# Mutating a nanobody against bacterial thioredoxin

The target was a bacterial thioredoxin: MMSTFIETEDTKFAENIKKDTGLALVLFKSEWCPSCKRLWPVAEKISNDYKNKVNFFWTDASKNLKIATEYGVLAIPTLILFKGGIEKARNIGYLTENDLRAFIDKNA

The starting nanobody (VHH), numbered sequentially like the target rather than by an antibody scheme, was: QVQLQESGGGLVQAGGSLRLSCAASGSSISGSAMGWYRQAPGKQREFVAISNSEKIDYAGSVKGRFTISRDNAKNTVYLQMNSLEPEDTAVYYCNVLFDGRFYWGQGTQVTVSA

Predicted structure:
Amino acid sequence: MMSTFIETEDTKFAENIKKDTGLALVLFKSEWCPSCKRLWPVAEKISNDYKNKVNFFWTDASKNLKIATEYGVLAIPTLILFKGGIEKARNIGYLTENDLRAFIDKNA
Amino acid sequence: QVQLQESGGGLVQAGGSLRLSCAASGSSISGSAMGWYRQAPGKQREFVAISNSEKIDYAGSVKGRFTISRDNAKNTVYLQMNSLEPEDTAVYYCNVLFDGRFYWGQGTQVTVSA
Repeated sequence: MMSTFIETEDTKFAENIKKDTGLALVLFKSEWCPSCKRLWPVAEKISNDYKNKVNFFWTDASKNLKIATEYGVLAIPTLILFKGGIEKARNIGYLTENDLRAFIDKNA
Repeated sequence: QVQLQESGGGLVQAGGSLRLSCAASGSSISGSAMGWYRQAPGKQREFVAISNSEKIDYAGSVKGRFTISRDNAKNTVYLQMNSLEPEDTAVYYCNVLFDGRFYWGQGTQVTVSA
């Protein structure tokens, strides 16, 4: 099992993200998005490497409009890092493995 | 920039049909995912249907009654709505996912009377 990502959605976000006292990384994506498809295997690998440090979630931004609107997600893929339920950083667009690792390390 | 204009909304009796159109300008929609969404009074905007050149998906509440289609030559996407129910009353919006970014139309009102 390579991925530790958990799907979150409009009705589960508060329980999954806002109540978390640690680090959570949320990937906004859609199956309709080619660059999201390129990012996914990179994100899966990183999720395994960081499974003891960061909780990983994804959501379908084409269908979970409440969350996407609340956090101003106008483009995908978008990664948002939360600490204690508060947004700490975000990245818009594709990231390489090295850049995703740096994104997490810089903000963790 | 892509600009979207919905049309075809109106008042219809329950059991009736309407066809919505969404005309795009500024860029070709060929190859892009196009979607239909709706927002009933006092509710959040919700997913209805989405398609690209390869696949189509529908919200469970409309599957079998609504059909999304597209005409790339006219740069237009359609939503055929059959067997309409009062619960389908909403402002209907189209969008396009172009180069990773969502673009929205202004919406068209659909009202289904009992």

All structures and binding outcomes here were computed predictions, not laboratory measurements.

## The CDR loops against target W32 and I76

Step 1 made the nanobody mutations A33V in CDR1 and G100S and F102W in CDR3. The predicted call was that binding went down. V33 still lay against target W32, and S100 kept the backbone hydrogen bond to target I76 while adding a bond to target S35. W102 held on to target L74 and I76 but lost the packing on A61. Nanobody Q44 and L97 also lost touch with target K66 and W32, respectively. No single mutation could be blamed, and the starting design remained the parent sequence.

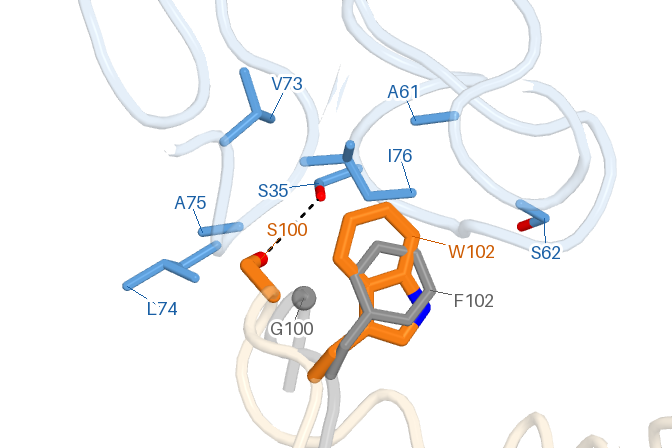
F102W and G100S near target S35, A61, L74 and I76, with old side chains gray, new ones orange and target residues blue. Each close-up shows one of several predicted models, with close polar atoms joined by dashes; the text counts only contacts that most of the models share.

Step 2 combined I50F and S51N in CDR2 with R101D in CDR3. In summary, this was a large predicted setback. Nanobody I50 had packed against target W32, while S51 only grazed that ring and R101 only grazed target L74 and A75. The variant could not be placed reliably on the target, so any explanation, such as crowding by the larger phenylalanine, was conjecture.

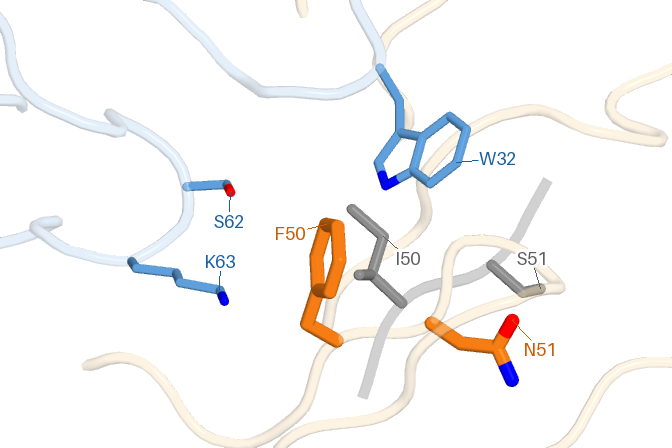
I50F and S51N with target W32, S62 and K63.

Step 3 tested I56T in CDR2. It appeared to improve predicted binding. Both isoleucine and the smaller, more polar threonine merely brushed target W32. The only new contact put nanobody K55 near target K37, a like-charge pairing, so the contacts did not explain the gain. I56T was carried into the parent sequence.

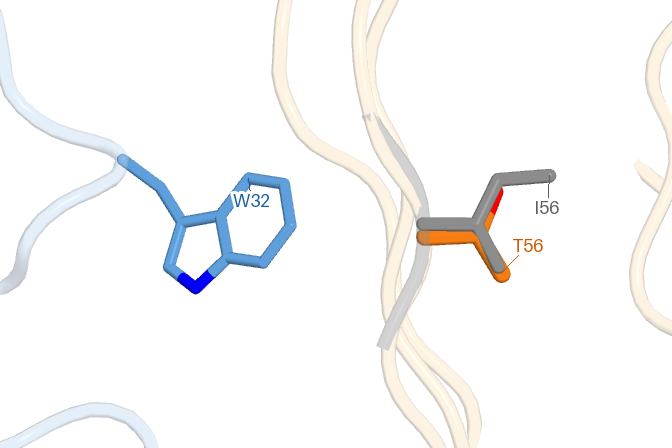
I56T beside target W32.

## CDR3 beside target A75 and I76

Step 4 introduced G100W. In its presence, modelled binding appeared greatly diminished. The backbone hydrogen bond to target I76 survived, and the new ring packed on target W32, C33, P34 and I76. However, nanobody L97 lost contact with W32, while nanobody K55 and D57 moved away from like charges on the target. The bulky ring may have disturbed the surrounding fit, and its extra packing brought no net benefit.

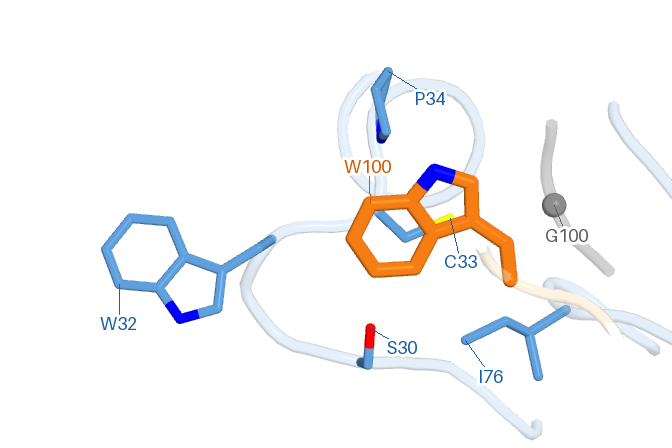
G100W among target W32, C33, P34 and I76.

Step 5 paired G100R with R101I. The call from the prediction was weaker binding. R100 kept the backbone bond to target I76, but its long, charged side chain found no partner. Nanobody R101 had packed on target A75 in the parent sequence, whereas I101 only skimmed L74 and A75. Either mutation could have been responsible.

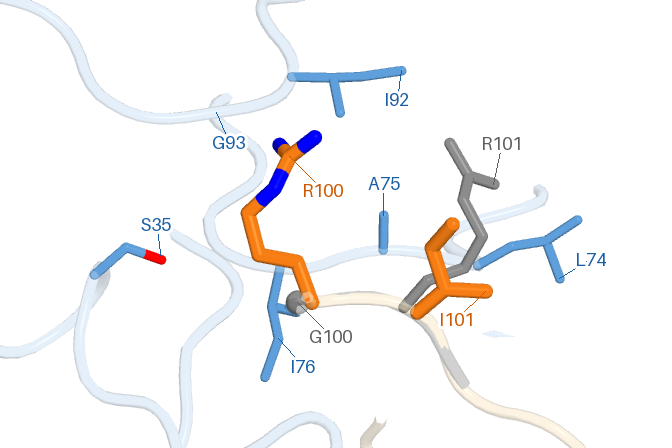
G100R and R101I near target S35, L74, A75 and I76.

Step 6 made G100Y and R101D. The predicted result, in short, was a severe setback. No dependable complex emerged to compare with the old G100 bond to target I76 and R101 packing on target A75. Tyrosine may have been too bulky, like tryptophan, but the charge reversal R101D had also featured in the poor result of step 2.

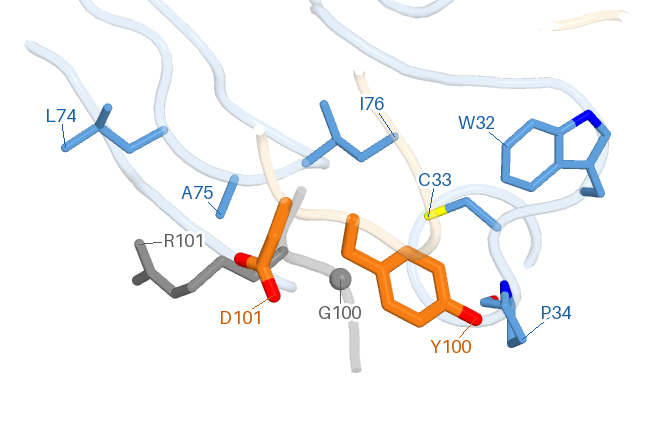
G100Y and R101D near target W32, P34, A75 and I76.

## CDR2 and neighboring loops around target W32 and K63

Step 7 changed CDR2 with I50L, T56K and D57M. These appeared to impair predicted binding severely. In the parent sequence, I50 rested on target W32, T56 was peripheral, and D57 formed a salt bridge with target K63 despite lying near the acidic target E31. Methionine cannot form that bridge, and leucine branches differently from isoleucine. Both were plausible costs, but there was no trustworthy structure in which to check them.

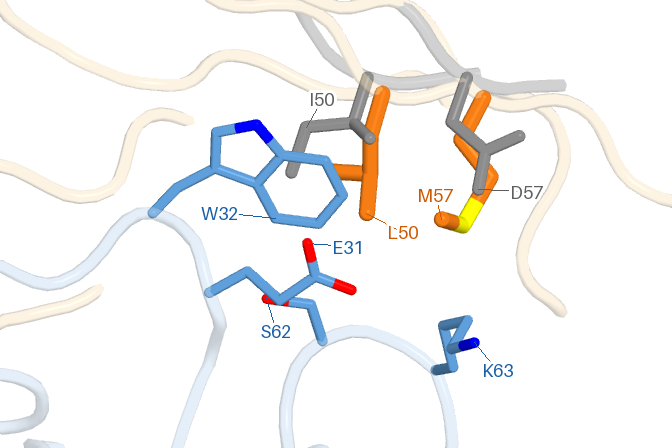
D57M and I50L with target E31, W32 and K63.

Step 8 brought together T56N, L97I and G100S. With them, computed binding appeared diminished. N56 stayed peripheral, S100 again bonded to target S35, and nanobody D57 gained contact with target W32. In CDR3, L97 had packed against target W32, C33 and I76, whereas I97 made only glancing contact with S30, W32 and S62. That lost hydrophobic packing was a likely cause, although L97I was not tested alone.

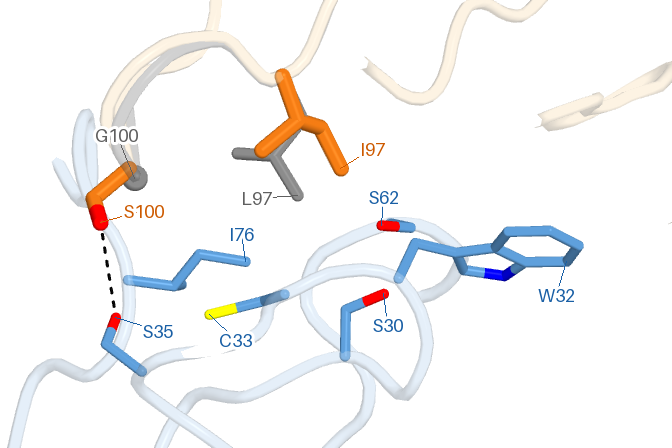
G100S and L97I near target W32, C33, S35 and I76.

Step 9 combined D57Y and G100V. The call was that predicted binding fell sharply. Tyrosine removed the charge that had paired with target K63, and valine put a branched side chain where the nanobody backbone bonded to target I76. The binding position became too uncertain to show which mattered.

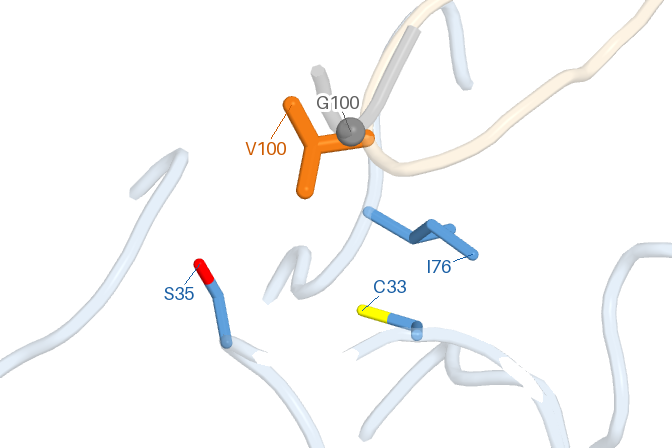
G100V beside target C33, S35 and I76.

Step 10 placed one mutation in each CDR: A33L, S51T and L97H. The summary was a major setback in modelled binding. Nanobody A33 and L97 had both packed on target W32, with L97 also reaching C33 and I76, while S51 hardly touched the target. A larger residue at 33 or a polar ring at 97 might have disrupted this hydrophobic patch, but no reliable complex was obtained.

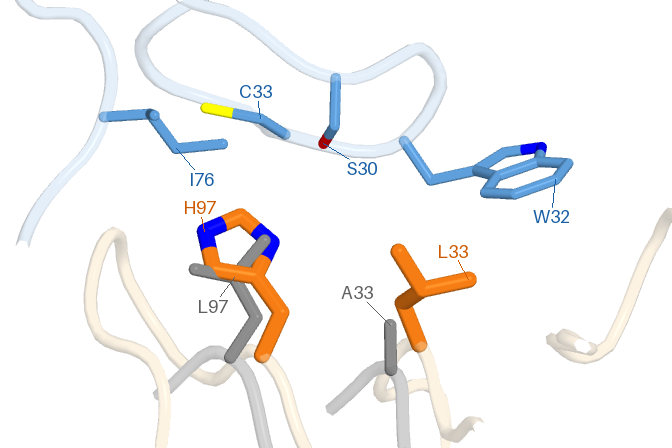
L97H and A33L with target W32, C33 and I76.

Step 11 made I50L and N52Y in CDR2. The pair appeared to weaken predicted binding greatly. Both original residues had packed against target W32, and the variant found no convincing position on the target. Reshaping both may have spoiled the fit around that ring. I50L was shared with step 7, but was never separated from other mutations.

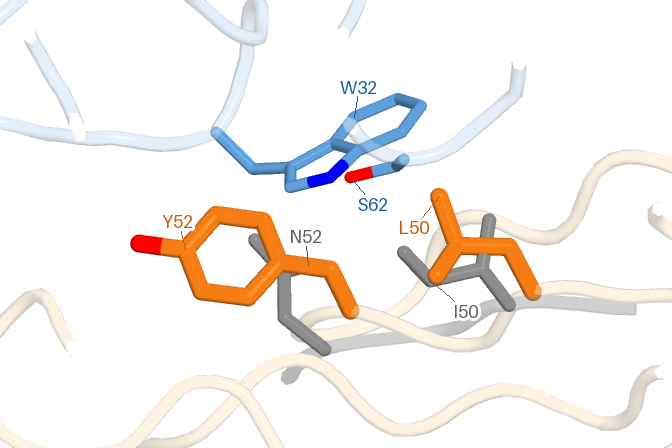
I50L and N52Y beside target W32 and S62.

Step 12 introduced D57E, G100S and R101V. In their presence, predicted binding appeared enhanced. The longer E57 kept the salt bridge to target K63 and packed on target W32, though it remained near target E31. S100 preserved the backbone pairing with target I76, bonded further to that backbone and reached target S35. V101 gave up the packing on target A75.

A retained charge and a small hydroxyl group plausibly suited these sites. Yet G100S had also been present in the setbacks of steps 1 and 8, so the credit belonged to the combination. All three mutations entered the parent sequence.

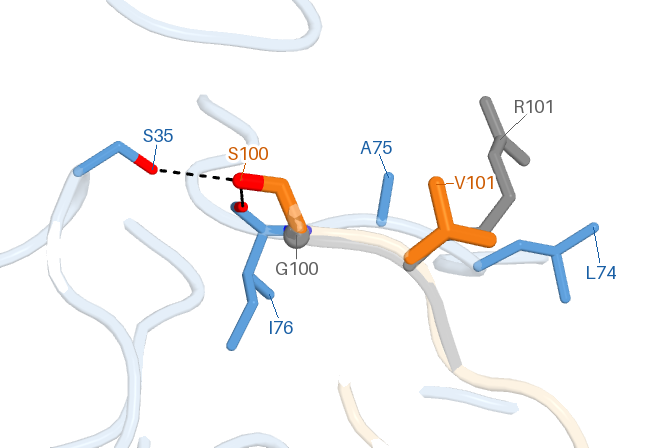
G100S and R101V near target S35, L74, A75 and I76.

Step 13 tested I50V alone. The computed call was that binding dropped steeply. Valine still packed on target W32, and nanobody F102 even gained contact with target S62, so the contacts did not account for the drop. Together with the leucine and phenylalanine variants, the result suggested that this site depended on the precise size and shape of isoleucine.

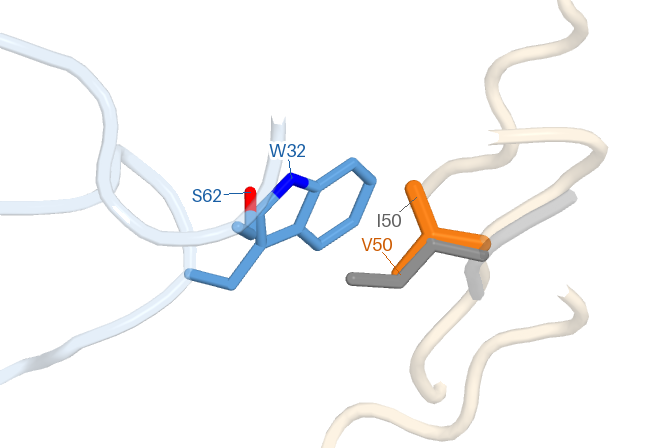
I50V against target W32 and S62.

## CDR1 and the CDR3 contact with target L74

Step 14 made S28D and M34A in CDR1. In summary, predicted binding improved. Neither position held a steady contact with the target before or after mutation. An indirect effect on the shape of the loop was possible, but the contacts offered no explanation. Both mutations joined the parent sequence.

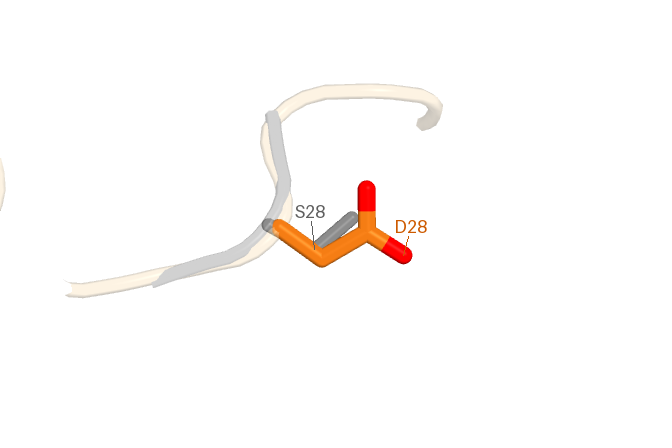
S28D, with no target residue close enough to be drawn.

Step 15 paired A33P with F102W. These appeared to impair modelled binding heavily. Nanobody A33 had touched target W32, while F102 had packed on target A61 and I76 and made a backbone hydrogen bond to L74. Proline restricts the backbone, and tryptophan had lost the A61 contact in step 1. Either could have mattered, but the complex was too uncertain to tell.

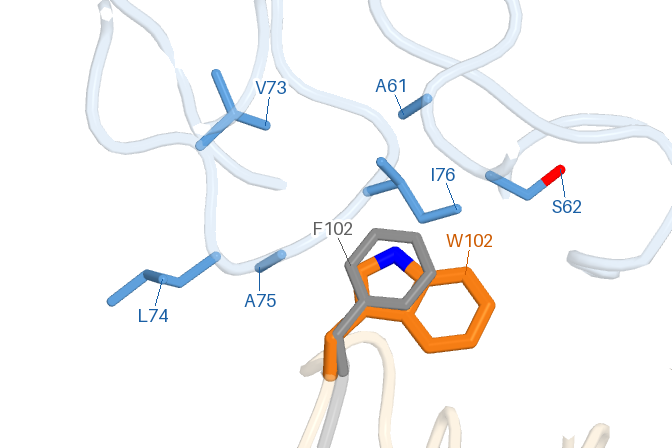
F102W near target A61, L74 and I76.

Step 16 introduced F102G. With it, predicted binding appeared greatly diminished. Removing the ring ended the packing on target A61 and I76, and the backbone bond to target L74 disappeared too. G102 only brushed L74 and A75, and the nanobody adopted a different position on the target. The phenyl ring had probably anchored this part of CDR3.

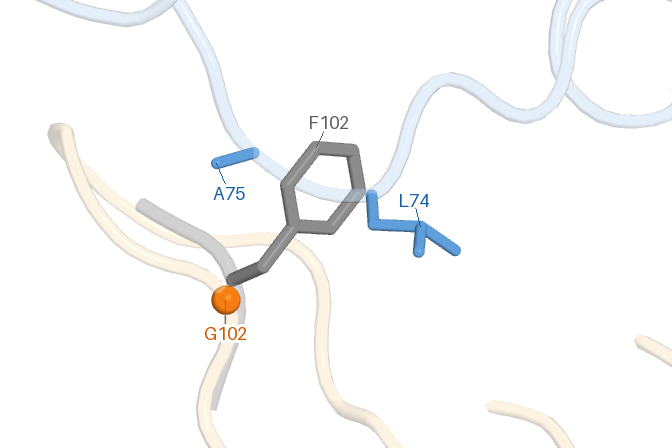
F102G near target L74 and A75, with the old nanobody laid onto the new pose.

## The interface as a whole

The best design came from step 14 and carried S28D, M34A, I56T, D57E, G100S and R101V. It was predicted to bind far better than the starting nanobody, with a confidently modelled interface.

Its sequence was: QVQLQESGGGLVQAGGSLRLSCAASGSDISGSAAGWYRQAPGKQREFVAISNSEKTEYAGSVKGRFTISRDNAKNTVYLQMNSLEPEDTAVYYCNVLFDSVFYWGQGTQVTVSA

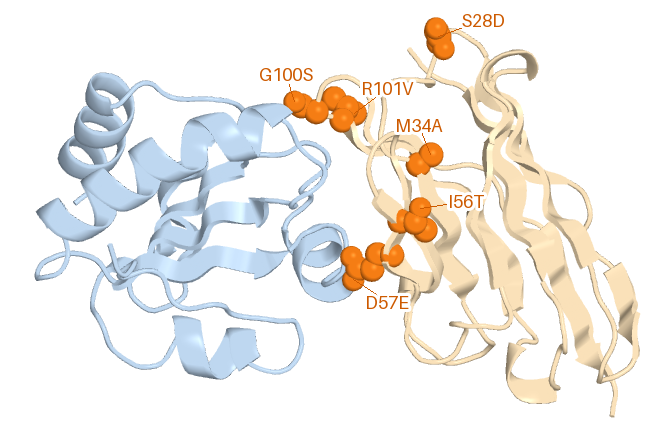
The final complex, with the target pale blue, the nanobody pale orange and side chains that differ from the start as orange spheres.

The predictions favored a close fit around target W32, supplied by nanobody A33, I50, N52, K55 and E57. Isoleucine at 50 had the clearest support, since even valine was costly. Target E31 paired with the basic K55, and target K63 with an acidic residue at nanobody position 57. Framework residues Y37, Q44, R45, F47 and W104 covered target S62, K63, L65 and K66, but were never mutated.

In CDR3, the predictions favored leucine at 97 against target C33 and I76, and phenylalanine at 102 against target A61 and I76. Nanobody positions 100 and 102 made backbone hydrogen bonds to target I76 and L74, respectively. Position 100 suited a small residue, either glycine or a serine able to reach target S35. Mutations at the peripheral position 56 and the noncontacting pair 28 and 34 also helped, for reasons the contacts did not reveal.

On their own, the mutations to avoid were I50V, G100W and F102G. Less certainly, because they came in combinations, the predictions also disfavored replacing A33 or L97, losing the negative charge at 57, and placing other large or branched residues at 100, aspartate at 101 or tryptophan at 102.